# A minibinder for a DinB-like protein from Deinococcus koreensis

The binder covers a helical face of this DinB-like domain-containing protein, where nonpolar side chains lie among charged ones, together with the loops that flank it. The starting design has 68 residues and makes most of its contacts through its first helix.

Target sequence: MPAPLPSGSPQVPGTRPDTGPAAALAHELGALEAHLRTRQADWQRPQPGRAWSPAQEAEHVILIGEAGRRAIRLLLSERELRPLPHVPGTLREGRRQAPEFAQPGEAGLAWGELETAWAAHRAALLELAAGVHDRPGRTLWHPFLGEIGAVAWLNSLTAHVRHHRELLEAGARA

Starting binder sequence: PESSRSHFKKKLEGIDLIFEIREKAADSRSSSSDVRELFAILYRLISNPDDFPLFAYLIKLFIDDDDD

This is the structural model for those sequences.
Amino acid sequence: MPAPLPSGSPQVPGTRPDTGPAAALAHELGALEAHLRTRQADWQRPQPGRAWSPAQEAEHVILIGEAGRRAIRLLLSERELRPLPHVPGTLREGRRQAPEFAQPGEAGLAWGELETAWAAHRAALLELAAGVHDRPGRTLWHPFLGEIGAVAWLNSLTAHVRHHRELLEAGARA
Amino acid sequence: PESSRSHFKKKLEGIDLIFEIREKAADSRSSSSDVRELFAILYRLISNPDDFPLFAYLIKLFIDDDDD
Repeated sequence: MPAPLPSGSPQVPGTRPDTGPAAALAHELGALEAHLRTRQADWQRPQPGRAWSPAQEAEHVILIGEAGRRAIRLLLSERELRPLPHVPGTLREGRRQAPEFAQPGEAGLAWGELETAWAAHRAALLELAAGVHDRPGRTLWHPFLGEIGAVAWLNSLTAHVRHHRELLEAGARA
Repeated sequence: PESSRSHFKKKLEGIDLIFEIREKAADSRSSSSDVRELFAILYRLISNPDDFPLFAYLIKLFIDDDDD
């Protein structure tokens, strides 16, 4: 392995291709997908101590991920960013509440429908993630994180996927 | 009661509509506080997915009025 170059020298591109924001997202999407495949037996049954079934959790992850994907695409574009009123997220008992646009349906998607939607979402999100970078002065309001740039938006999606995977894994053990 | 597939599709369409409005407003030749206020109002109204068809019609009237 060639030694890393000293500070102030050109870096070799691709020296850590499996550690960037896109790689972290890919890891968490894969981990969540693997877990969801183990939940078909209780797919639409509410989890112990939670209002949402695994189907509803997965649907919610897709909805948040699609909103994040559109926000990131806009941040990467040349389009003017018009300011909008900052609408803060809702907390209930100290927990972040899902916004109305990301609330899953009462039953959630049946497994086959979710699997199709998930595959399309994962592919589109990973394609976008490959080119994610911050552009100076370009931020969009996140209901819980404030004005953040494209990389922070992507990292927020990774954290959100991980969070729901951890909730699902805990529900499966209970 | 709406089917799960129909509910999910409407939620996705609502997300797309919100961002389409933002993208069209960014491309508008008319840049004013009134346009920004309008998007703030529409953004709040889109929180109810059952109202998306009406809101899509109203938004189209604003977006498509720049055709010269």

All structures here are computed, and every outcome is a prediction scored at the interface, not a measurement.

## Trial 1: position 8

Changing F to M at position 8 is expected to hurt. The binder's F8, in helix 1, sits against target E59, I62, L63, L109 and A117. With methionine, no reliable binding arrangement emerges. A flexible chain may fill this largely nonpolar pocket less well than a flat, rigid ring.

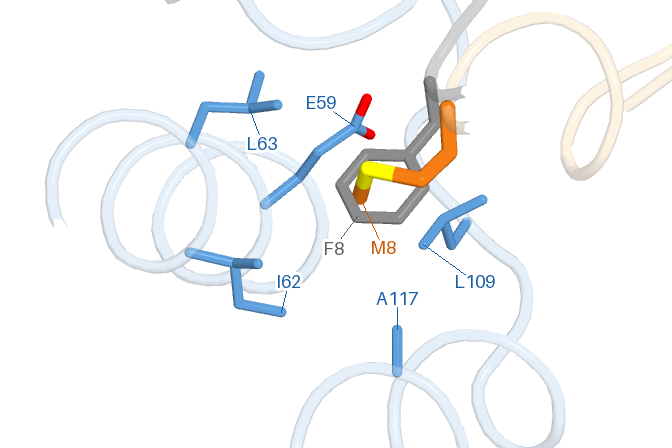
F to M at binder position 8 near target E59, I62, L63, L109 and A117, with the old side chain gray, the new one orange and target residues blue. The close-ups each come from a single predicted structure, whose polar contacts are dashed; the discussion ignores those that don't recur across predictions.

## Trial 2: position 8

F to N at position 8 is inferior to the running best by the score. The binder's placement is again uncertain. Asparagine is smaller and polar, probably a poor partner for target I62, L63 and L109.

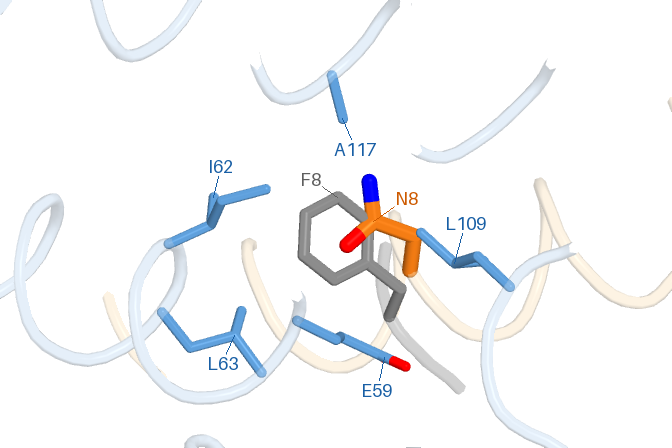
F to N at binder position 8, with target E59, I62, L63, L109 and A117.

## Trial 3: position 5

R to Y at position 5 leaves the score about level, and the running best stands. Binder R5, in helix 1, forms a salt bridge with target E113, whereas tyrosine rests against E113 and L109. The binder shifts, bringing its I18 onto target F101 and breaking the salt bridge between its E23 and target R79. The gains may offset the losses.

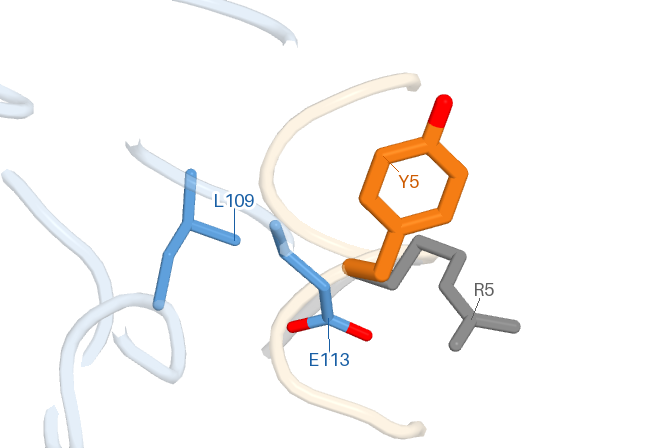
R to Y at binder position 5, with target L109 and E113.

## Trial 4: position 4

The prediction is that S to T at position 4 hurts. Binder S4, early in helix 1, hydrogen-bonds to the backbone of target G108. Threonine keeps a hydroxyl, yet the variant cannot be placed with confidence. Its extra methyl group may crowd the target loop.

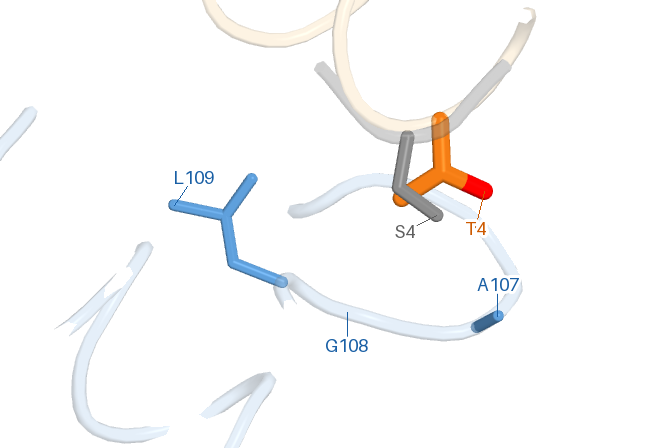
S to T at binder position 4, with target A107, G108 and L109.

## Trial 5: positions 5, 8, 23 and 27

R to A at position 5, F to P at position 8, E to K at position 23 and D to A at position 27 are together inferior by the score. No dependable complex is predicted. The changes remove the F8 ring and the side chains that form salt bridges with target E113, R70 and R79. Proline could also distort helix 1, and lysine could repel the arginines, but the blame cannot be divided.

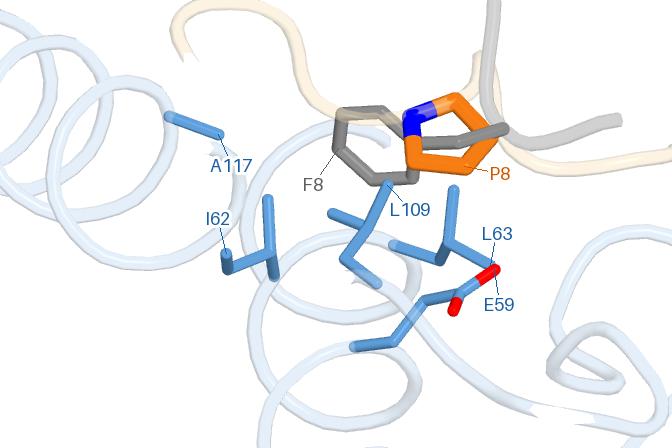
F to P at binder position 8, laid onto the earlier design's pose, with target E59, I62, L63, L109 and A117.

## Trial 6: position 8

With F to S at position 8, the design is expected to suffer. The model settles on no convincing pose. Serine would presumably leave most of the space between target I62, L63 and L109 empty.

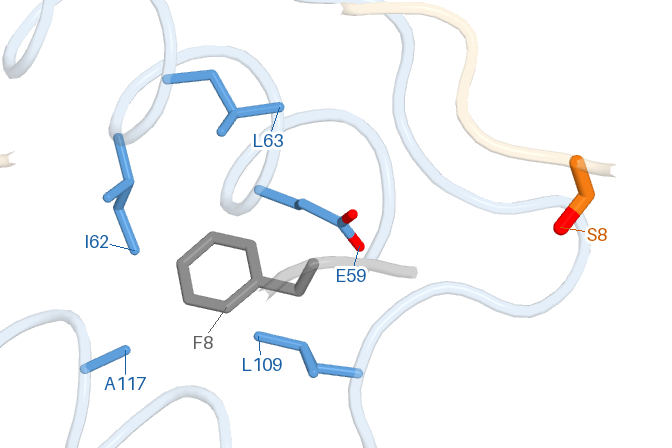
F to S at binder position 8, laid onto the earlier design's pose, with target E59, I62, L63, L109 and A117.

## Trial 7: position 8

By the score, F to L at position 8 is inferior to the running best. Leucine is nonpolar and suits a helix, but it too leaves the pose in doubt. As with methionine, this suggests that the pocket needs the ring's size or shape as well as its hydrophobicity.

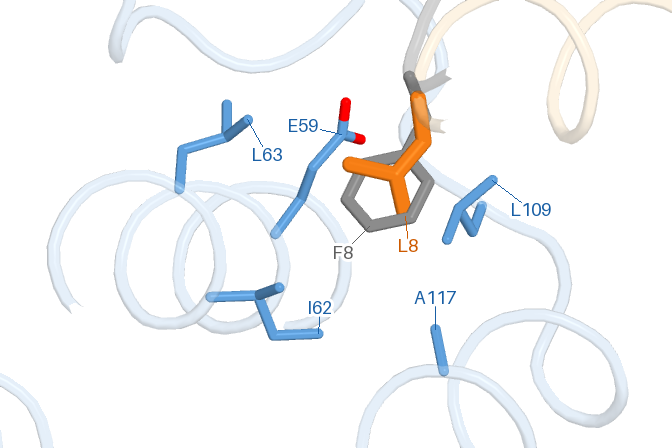
F to L at binder position 8, with target E59, I62, L63, L109 and A117.

## Trial 8: position 14

G to I at position 14 is expected to help, and it gives a new running best. The glycine, in helix 1, has no consistent target contact, and isoleucine only grazes target F101. Elsewhere, binder Y57 in helix 3 comes to lie against target P85 and V87. The local contact explains little, though replacing a flexible glycine may steady the helix.

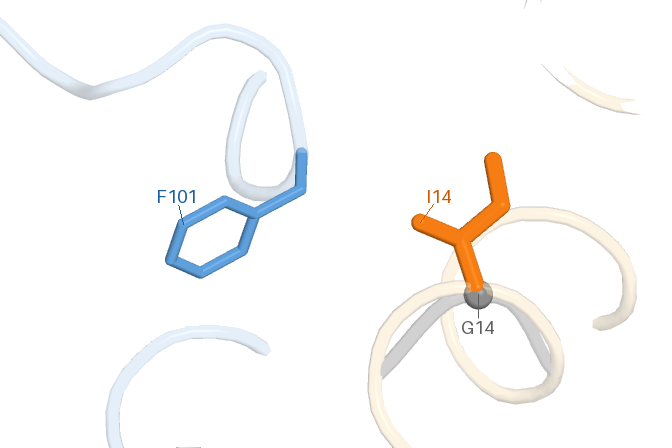
G to I at binder position 14, with target F101.

## Trial 9: position 11

K to N at position 11 is far superior by the score and is carried forward. Both side chains contact target L63 and F101 from helix 1, but the hydrogen bond moves from the backbone of target E100 to that of Q103.

Binder I14 and I18 now nestle against F101, and the backbone of binder S47 bonds to E100. The shorter amide may let this target loop sit more snugly. That appears to outweigh losing the salt bridge from binder D27 to target R79 and the contact from binder Y57 to target V87.

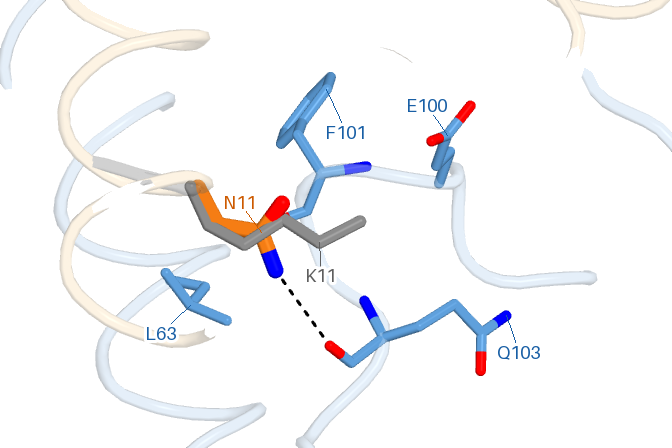
K to N at binder position 11, with target L63, E100, F101 and Q103.

## Trial 10: positions 23, 26, 46 and 47

E to A at position 23, A to M at position 26, I to M at position 46 and S to R at position 47 are jointly expected to help. All four enter the running best.

In helix 1, position 23 gives up salt bridges with target R70 and R79, and the alanine touches L74. Binder A26 contacts target E80, whereas M26 reaches L81, L84 and L140 and forms a backbone-to-backbone hydrogen bond with R82. In the binder's loop, M46 meets target E100 more fully than isoleucine does, while R47 keeps the backbone bond to E100 but loses serine's other hydrogen bond.

Binder I15 also gains target R70, and binder R22 gains L140 and a bond to the W141 backbone. Burying methionine among leucines is a plausible benefit, but no single change can be credited.

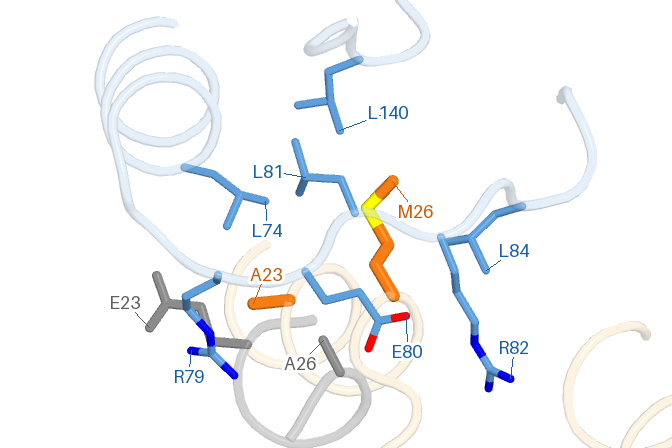
A to M at binder position 26 and E to A at position 23, with target L74, R79, E80, L81, R82, L84 and L140.

## Trial 11: position 4

The score hardly moves with S to G at position 4, so serine stays. Binder S4 bonds to the target G108 backbone and leans on L109, while glycine only brushes both. Binder Y57 picks up target H86. The hydrogen bond seems dispensable in this design, which fits the idea that threonine's difficulty is bulk.

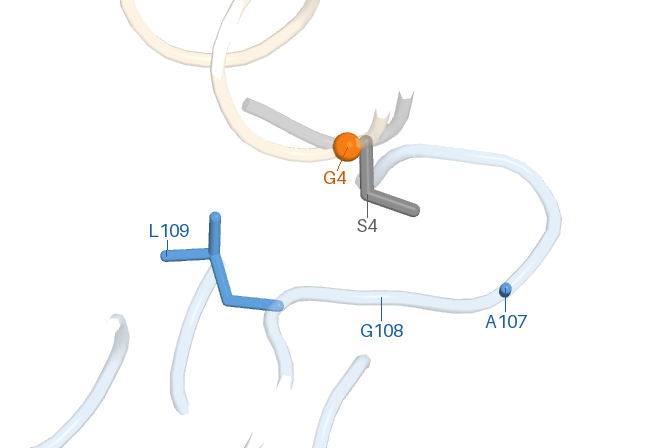
S to G at binder position 4, with target A107, G108 and L109.

## Trial 12: position 19

F to W at position 19 is expected neither to help nor to hurt, and it is not kept. Binder F19, in helix 1, covers target A67, R70 and A71. Tryptophan hydrogen-bonds to the A67 backbone, retains R70 and A71, and extends to L74, L140 and W153. Binder E20 gains a salt bridge with target R79, but binder R22 loses L140. The larger ring may partly take over a neighbor's contact, so a wider reach need not mean a better design.

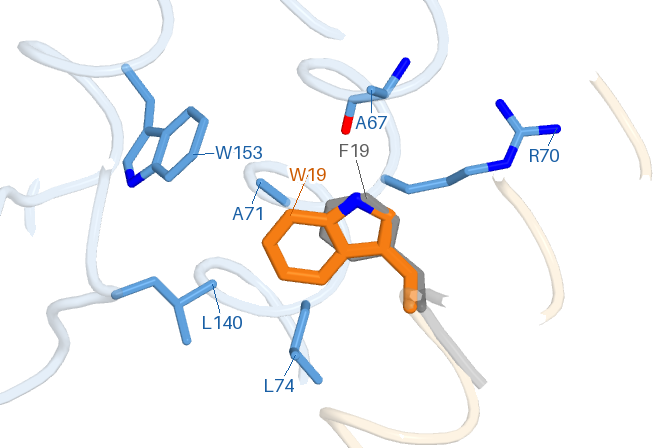
F to W at binder position 19, with target A67, R70, A71, L74, L140 and W153.

## Trial 13: positions 11, 29, 54 and 57

Combining N to F at position 11, R to K at position 29, L to Y at position 54 and Y to D at position 57 is expected to hurt greatly. The variant has no trustworthy pose. Phenylalanine cannot make N11's side-chain hydrogen bond to target Q103, and aspartate puts a charge where binder Y57 meets target P85 and V87. Binder R29 and L54 have only marginal contacts, with target E80 and V87 respectively. Positions 11 and 57 are the likelier causes, though neither is isolated.

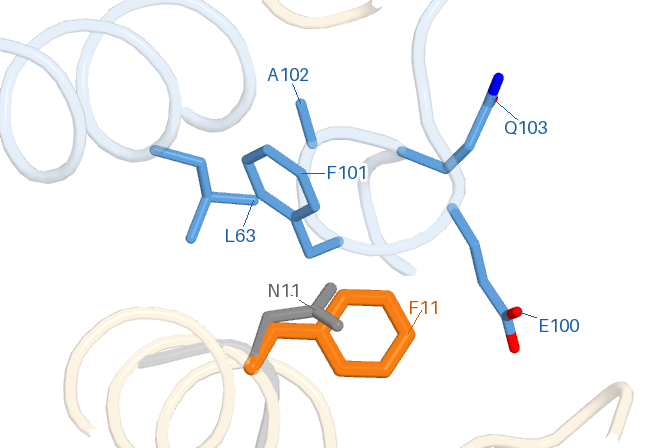
N to F at binder position 11, with target L63, E100, F101, A102 and Q103.

## Trial 14: position 61

L to T at position 61 scores about the same as the running best, which keeps its leucine. Binder L61, in helix 3, rests on target P85, while threonine makes no lasting contact. Binder E20 gains a salt bridge with target R79. Either that compensates, or the leucine contact contributes little.

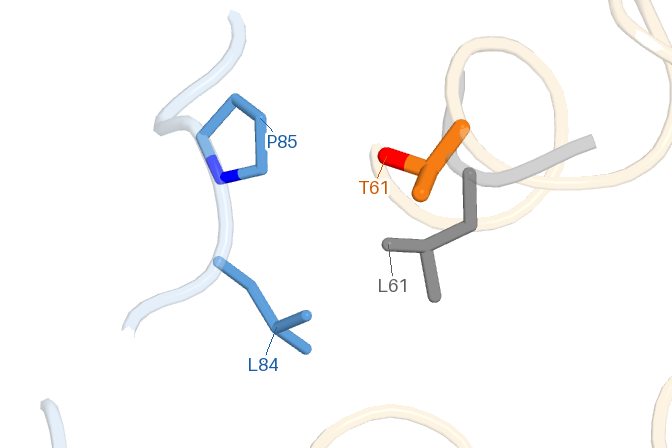
L to T at binder position 61, with target L84 and P85.

## Trial 15: position 8

F to D at position 8 is far inferior by the score. The ring that contacts target E59, I62, L63, L109 and A117 is gone, and no credible pose remains. Aspartate would bury a negative charge among nonpolar residues and near E59, which is probably costly on both counts.

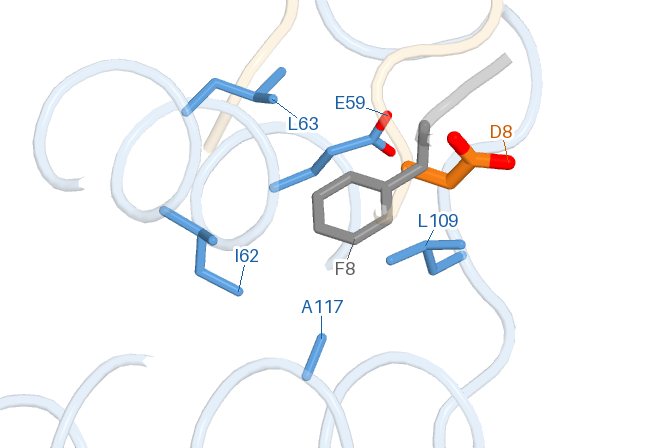
F to D at binder position 8, laid onto the earlier design's pose, with target E59, I62, L63, L109 and A117.

## What the target wants from a binder

The best design overall comes from trial 10 and carries N11, I14, A23, M26, M46 and R47. It is far superior to the start by the score, and its interface is predicted with confidence.

Final binder sequence: PESSRSHFKKNLEIIDLIFEIRAKAMDSRSSSSDVRELFAILYRLMRNPDDFPLFAYLIKLFIDDDDD

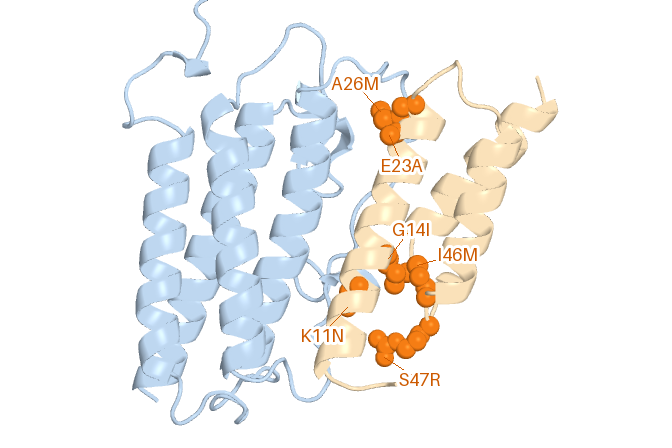
The final complex, with the target pale blue, the binder pale orange and the side chains that differ from the start as orange spheres.

The predictions favor a first helix anchored by phenylalanine at position 8 and a short amide at position 11 that bonds to the backbone of target Q103. Nonpolar binder residues line the rest: L12 and I15 by target L63, I14 and I18 by F101, and an aromatic at 19 over A67, R70 and A71. Binder D16 pairs with target R70. Methionine at 26 among the target's leucines is favored as part of a group of changes, while binder residues 46 to 48 meet target E100 and binder Y57 covers P85 and V87.

Positions 5 and 61 each tolerate the one replacement tried alone, and position 4 accepts serine or glycine. The predictions argue against threonine at 4, against the group of changes that puts a ring at 11 and an acid at 57, and most consistently against replacing F8, even with methionine or leucine.